# Fitting a minibinder to the strands and helices of a PqqD family protein

A strand edge offers backbone hydrogen bonds, but water can satisfy those too. A binder must pair with it while covering the greasy side chains nearby and accommodating the charged ones scattered among them. That is the problem posed by this site on a PqqD family protein from Myxococcia.

Target sequence, possibly one domain of the protein: MSSLKQNSSVHFRNFDEHLILLDPNNALLHQLNEVGARIWELCDGQHTANEIANTLAQEYDVSVEQAREDLEQFTTQLKAKNLVTVGSSATT

Starting minibinder, 94 residues: MSKKKKKKEYYSVIKIKRKPKKKKKKDDEDEEGEEYIEVRFKGKFLSEKMARRIAIEAAKLAAEVLLGAKKYKIEAYVEEDENGDIVHVAKAIL

This is the structural model for those sequences.
Amino acid sequence: MSSLKQNSSVHFRNFDEHLILLDPNNALLHQLNEVGARIWELCDGQHTANEIANTLAQEYDVSVEQAREDLEQFTTQLKAKNLVTVGSSATT
Amino acid sequence: MSKKKKKKEYYSVIKIKRKPKKKKKKDDEDEEGEEYIEVRFKGKFLSEKMARRIAIEAAKLAAEVLLGAKKYKIEAYVEEDENGDIVHVAKAIL
Repeated sequence: MSSLKQNSSVHFRNFDEHLILLDPNNALLHQLNEVGARIWELCDGQHTANEIANTLAQEYDVSVEQAREDLEQFTTQLKAKNLVTVGSSATT
Repeated sequence: MSKKKKKKEYYSVIKIKRKPKKKKKKDDEDEEGEEYIEVRFKGKFLSEKMARRIAIEAAKLAAEVLLGAKKYKIEAYVEEDENGDIVHVAKAIL
């Protein structure tokens, strides 16, 4: 039901499937690897965590269960650092 | 995942050091302090080429966003810490 969305205040730069994020509010830089960058891309406010996990399972040829576990660990850290937000998918 | 230890290395925090310009002594010495952003990054599980590029791109982004820099020079090199870990250093020098 909830969607994941990139925090609009975060600046980012893509290169070679890697991603650098800068939060100007605390001046912290974050580096995401290939999988993390893909997850970040999918946090577009249009996908639930389940939908993201299904996509990852297909793209990386792993079980949906494995993809969900990895996604939960990763997105929990992103939320804790305010790099993504959780929105209601129940569009008003 | 199928690749090495991906989930433990999904992201890392990169520390930034900002050094202000020094403008105190202007005798006959042409010594100028330069303002710069310094990024130090250990690219664990990354190729040396990729880790170097990440450090450079992080320094560029930080200089542009945090300092509003439009012109700057990049210096990039490696250091080895006391544990033998390679540290990639990039400076964006205004």

All structures and outcomes here are computed, with each replacement judged by its predicted interface and nothing measured.

The binder's first strand runs alongside target L29 to N33, while its second helix lies across the target strands bearing R13, F15, I20 and L22. Each variant is built on the best design so far, the incumbent, and its replacements carry forward only if it takes that place.

## The helix face and its surroundings

K6T changes a lysine in the binder's first helix that has no steady target contact. The variant scores level with the incumbent. Threonine reaches target V35, but binder Y10 loses a backbone hydrogen bond to target N33, so gain and loss may cancel.

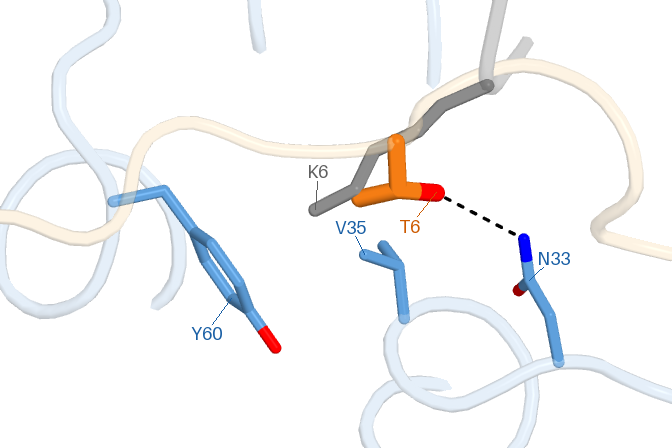
K6T near target N33 and V35, with the old side chain gray, the new one orange and target residues blue. These views use one predicted model apiece and draw its polar contacts as dashes; the text follows the consensus of the predictions, so the two can differ.

I54R replaces a second-helix isoleucine that rests against target F15 and Q31. It scores far below the incumbent, and the model cannot place the binder with confidence. Arginine probably brings too much length and charge to a sheltered spot.

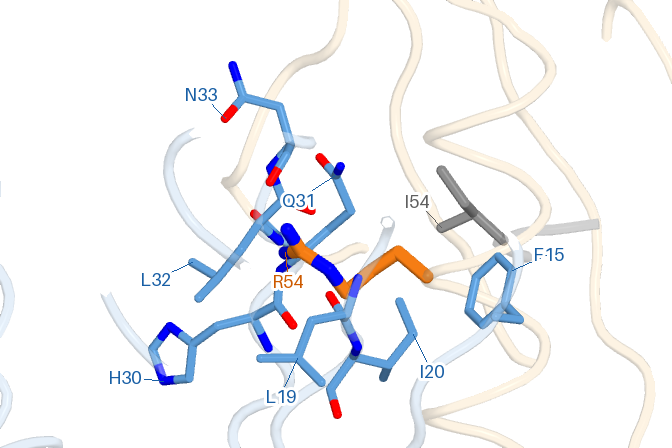
I54R laid onto the earlier design's pose, near target F15, I20 and Q31.

In E57L+L61V, the original glutamate touches target F15, and the leucine spans target H11, F12, R13, I20 and L22. The pair scores below the incumbent. Binder L57 extends to target R13 and I20, but V61 retains only R13 and L22. Lost coverage is a plausible cause, though the two effects cannot be separated.

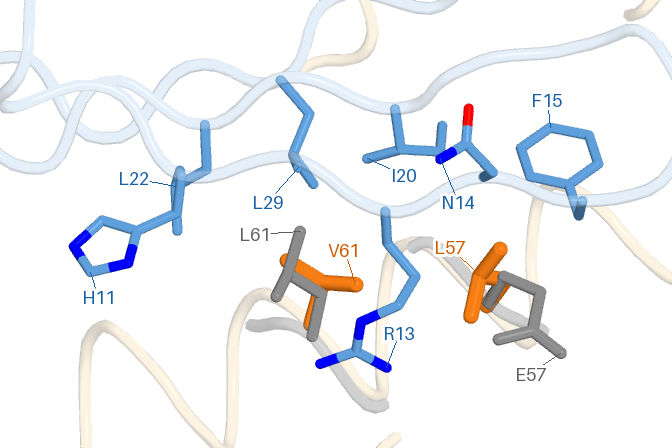
E57L+L61V with target R13, F15, I20 and L22.

S12Q alters a strand residue that hydrogen bonds to target Q31, both backbone to backbone and through a further bond. The score is about unchanged. Glutamine keeps both bonds, suggesting that either polar side chain can serve.

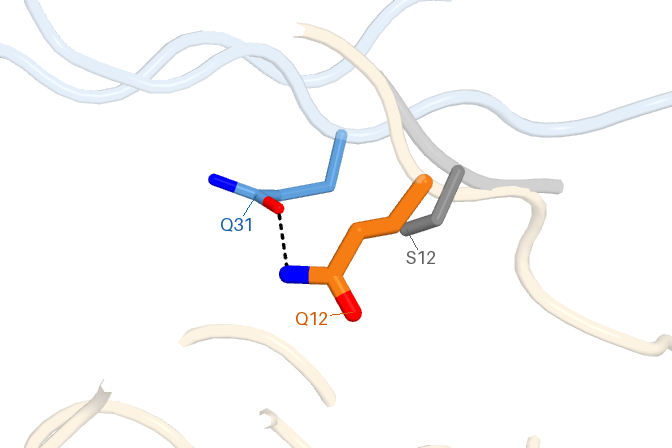
S12Q beside target Q31.

K7R+I54K changes a loop lysine with no steady contact and the isoleucine against target F15 and Q31. This variant falls far below the incumbent, with no reliable docking arrangement. K7R is not tested alone, but the resemblance to I54R suggests that binder position 54 rejects long, positive side chains.

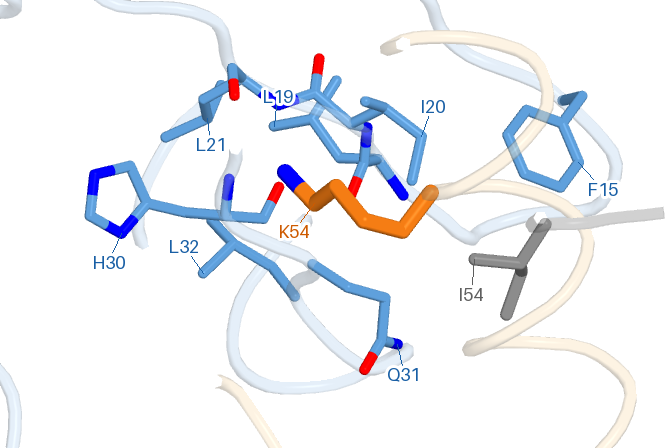
I54K laid onto the earlier design's pose, near target F15, I20 and Q31.

L61E puts an acid in place of the leucine covering target H11, F12, R13, I20 and L22. It scores below the incumbent. Glutamate forms a salt bridge with target R13 but lets go of F12 and I20. The charge pair apparently does not repay the lost nonpolar packing.

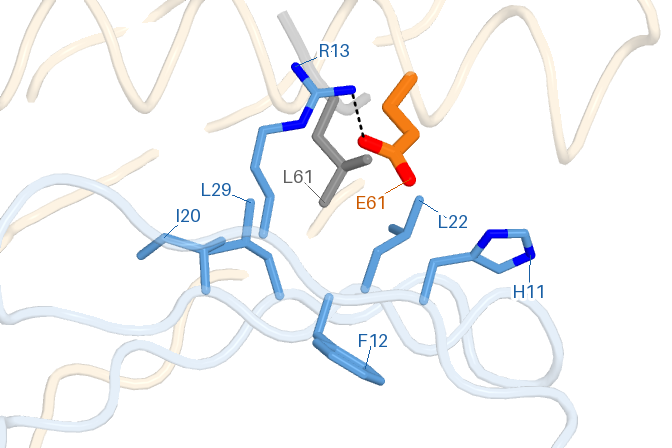
L61E among target F12, R13, I20 and L22.

## The paired strand and the neighboring helix

E9S+I16L replaces a loop glutamate whose backbone bonds to target N33 and a strand isoleucine that touches target L29. The variant scores above the incumbent and succeeds it. Binder S9 only grazes N33, L16 keeps the L29 contact, and binder Y10 gains target G36 and I39. The strand may sit more snugly, but neither replacement can claim the credit alone.

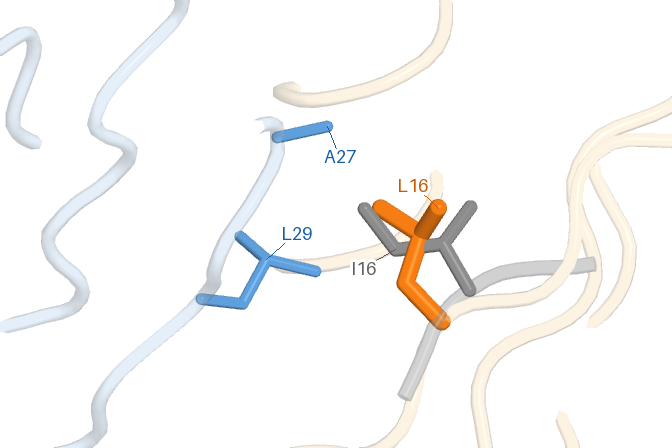
I16L beside target A27 and L29.

S12Q+L61F changes the serine bonded to target Q31 and the leucine now touching target F12, R13, I20 and L22. Scoring above the incumbent, this pair is also carried forward. Glutamine preserves the Q31 bonds, while phenylalanine adds target H11. The ring may cover the patch more fully, although this comparison does not isolate it.

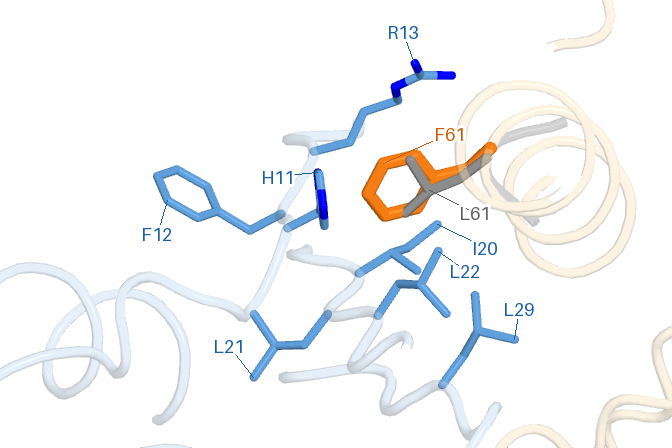
L61F among target H11, F12, R13, I20 and L22.

L46A+F61L shortens a loop leucine that just brushes target H18 and Q31 and removes the ring from the patch around target I20 and L22. The result is a score below the incumbent's. Alanine makes no steady contact, while L61 touches the same residues as the ring did. Binder F41, I54 and A58 each lose a contact, hinting at a subtle shift in packing.

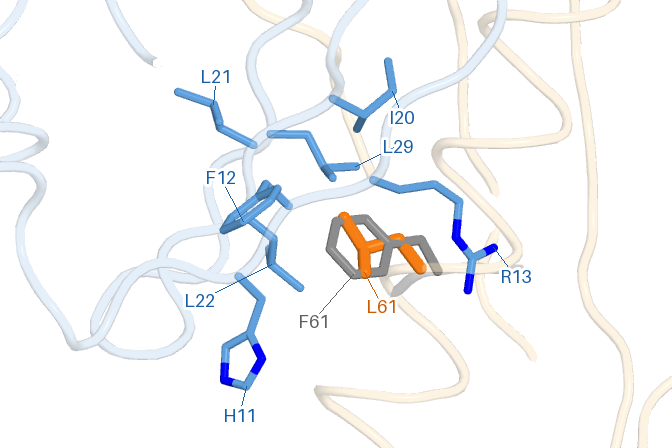
F61L, made together with L46A, near target R13, I20 and L22.

## The rim of the interface

V65Q replaces a helix valine lying against target H11 and L22. It scores about the same as the incumbent. Glutamine keeps both contacts and adds a hydrogen bond to H11, which perhaps only substitutes for one with water.

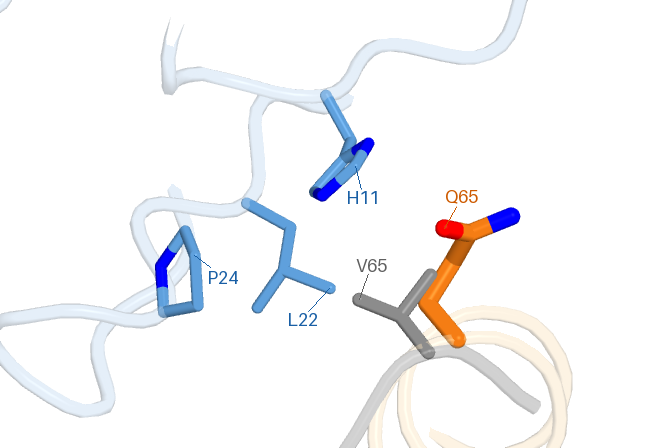
V65Q beside target H11, L22 and P24.

F41M+L46G changes a second-strand phenylalanine that touches target Q31 and the loop leucine skimming target H18 and Q31. The score holds level. Methionine scarcely reaches Q31 and glycine has no steady contact, but binder F45 now meets target Q31 and N33, possibly compensating.

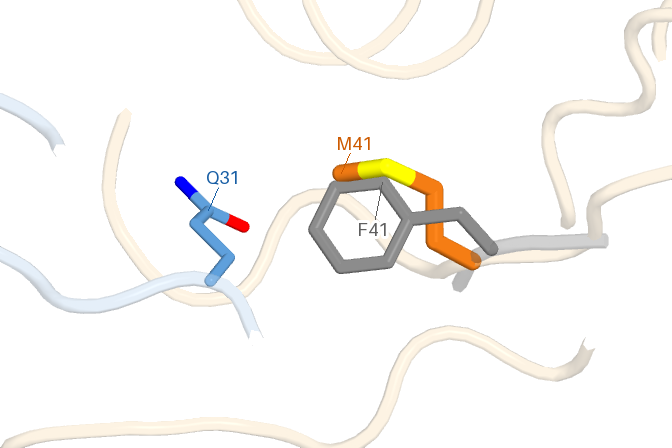
F41M beside target Q31.

## Side chains on either side of the strand pairing

Y11F+F61E replaces the tyrosine lying against target H30, L32, F74, Q77 and K81, along with the ring over target I20 and L22. The variant scores below the incumbent. Binder F11 adds target L78 and L83, whereas E61 forms a salt bridge with target R13 and loses H11, F12 and I20. Given the earlier L61E result, the acid is the likelier cause.

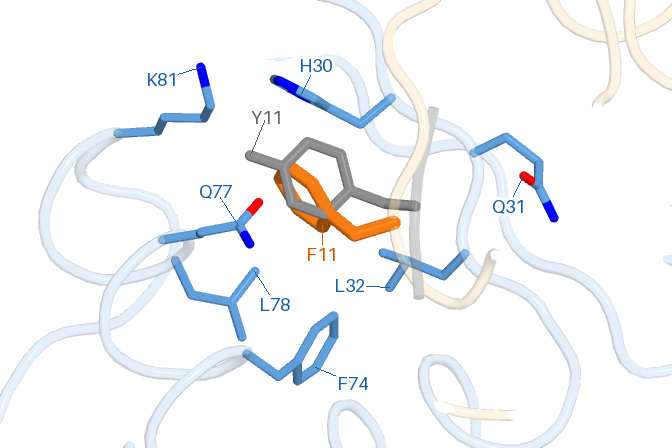
Y11F among target L32, F74, Q77, L78 and K81.

L16D exchanges the strand leucine that touches target A27 and L29 for aspartate. Its score drops below the incumbent's. Only the L29 contact survives, and a short, charged side chain is presumably a poor partner for these nonpolar residues.

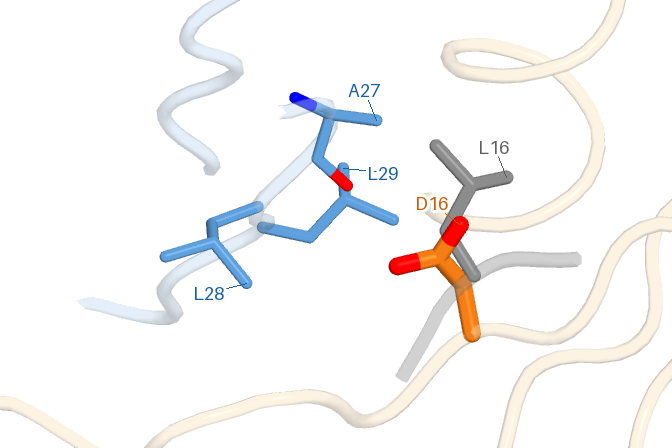
L16D beside target A27 and L29.

F61L, now on its own, removes the ring touching target H11, F12, R13, I20 and L22. It scores on a par with the incumbent. Leucine loses only H11, while binder I54 gains target I20. Either large hydrophobe therefore seems adequate, so the ring alone does not explain the gain from S12Q+L61F. L46A is implicated in the earlier decline, although the tolerance of F41M+L46G clouds that reading.

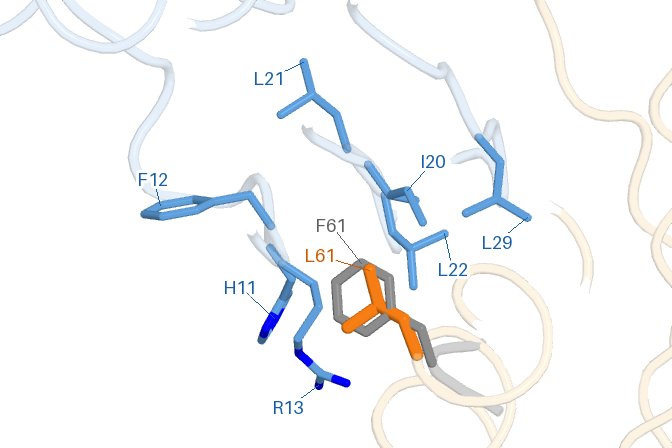
F61L alone, among target F12, R13, I20 and L22.

Y11I replaces the tyrosine against target H30, L32, F74, Q77 and K81. This variant scores above the incumbent and takes over. Isoleucine keeps all those contacts, and binder V13 and I14 gain target H30. Branched near the backbone, isoleucine favors strand geometry and may let the two strands settle closer.

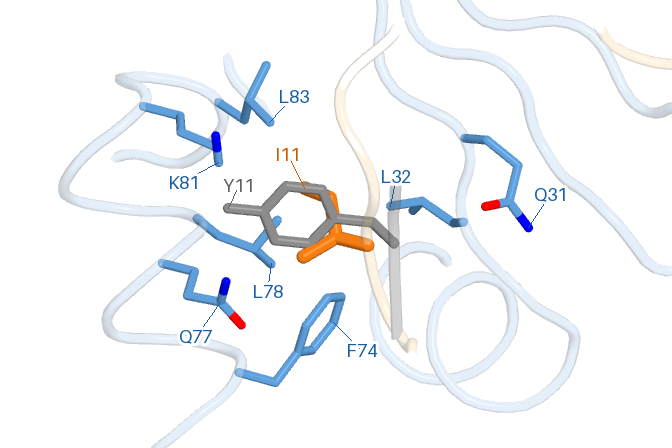
Y11I among target L32, F74, Q77 and K81.

I14R+E57V changes two well-connected residues. The isoleucine pairs its backbone with target L29 and touches L29, H30 and Q31, while the glutamate lies against target R13, F15 and I20 and forms a salt bridge with R13. The variant scores far below the incumbent. The binder shifts: R14 has no steady contact, V57 keeps only F15, and the backbone bonds to target N33 disappear. Disrupted strand pairing is a likely cause, but the lost salt bridge may contribute.

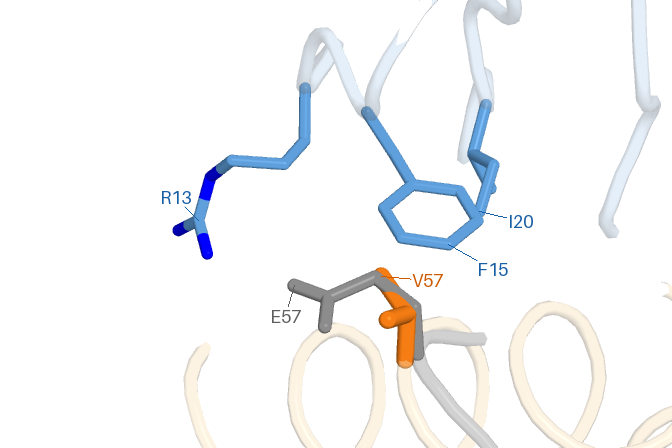
E57V near target R13, F15 and I20.

## The whole interface

The best design carries E9S+Y11I+S12Q+I16L+L61F. It scores far above the starting design, and its interface is predicted with confidence.

Final sequence: MSKKKKKKSYIQVIKLKRKPKKKKKKDDEDEEGEEYIEVRFKGKFLSEKMARRIAIEAAKFAAEVLLGAKKYKIEAYVEEDENGDIVHVAKAIL

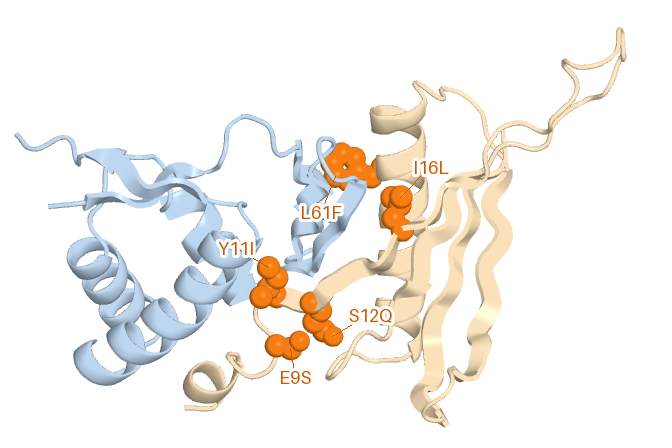
The final complex, with the target pale blue, the binder pale orange and side chains that differ from the start as orange spheres.

The predictions favor a binder whose positions 9, 10, 12 and 14 make backbone hydrogen bonds with target N33, Q31 and L29, supported by hydrophobic side chains. Binder Y10 covers target V35, I39 and F74 and bonds to D70, though it is never varied. Isoleucine is preferred to tyrosine at binder position 11, position 12 accepts serine or glutamine, and position 16 suits leucine or isoleucine.

On the binder helix, the predictions favor isoleucine at 54 against target F15, and leucine or phenylalanine at 61 over target I20 and L22. Binder R53 pairs with target D16, and E57 and E64 with target R13, although none of these salt bridges is tested alone. Rim positions such as 6 and 65 appear more forgiving.

The main thing to avoid is charge where the binder covers nonpolar surface: arginine or lysine at 54, aspartate at 16, probably arginine at 14, and glutamate at 61, even when it gains a salt bridge.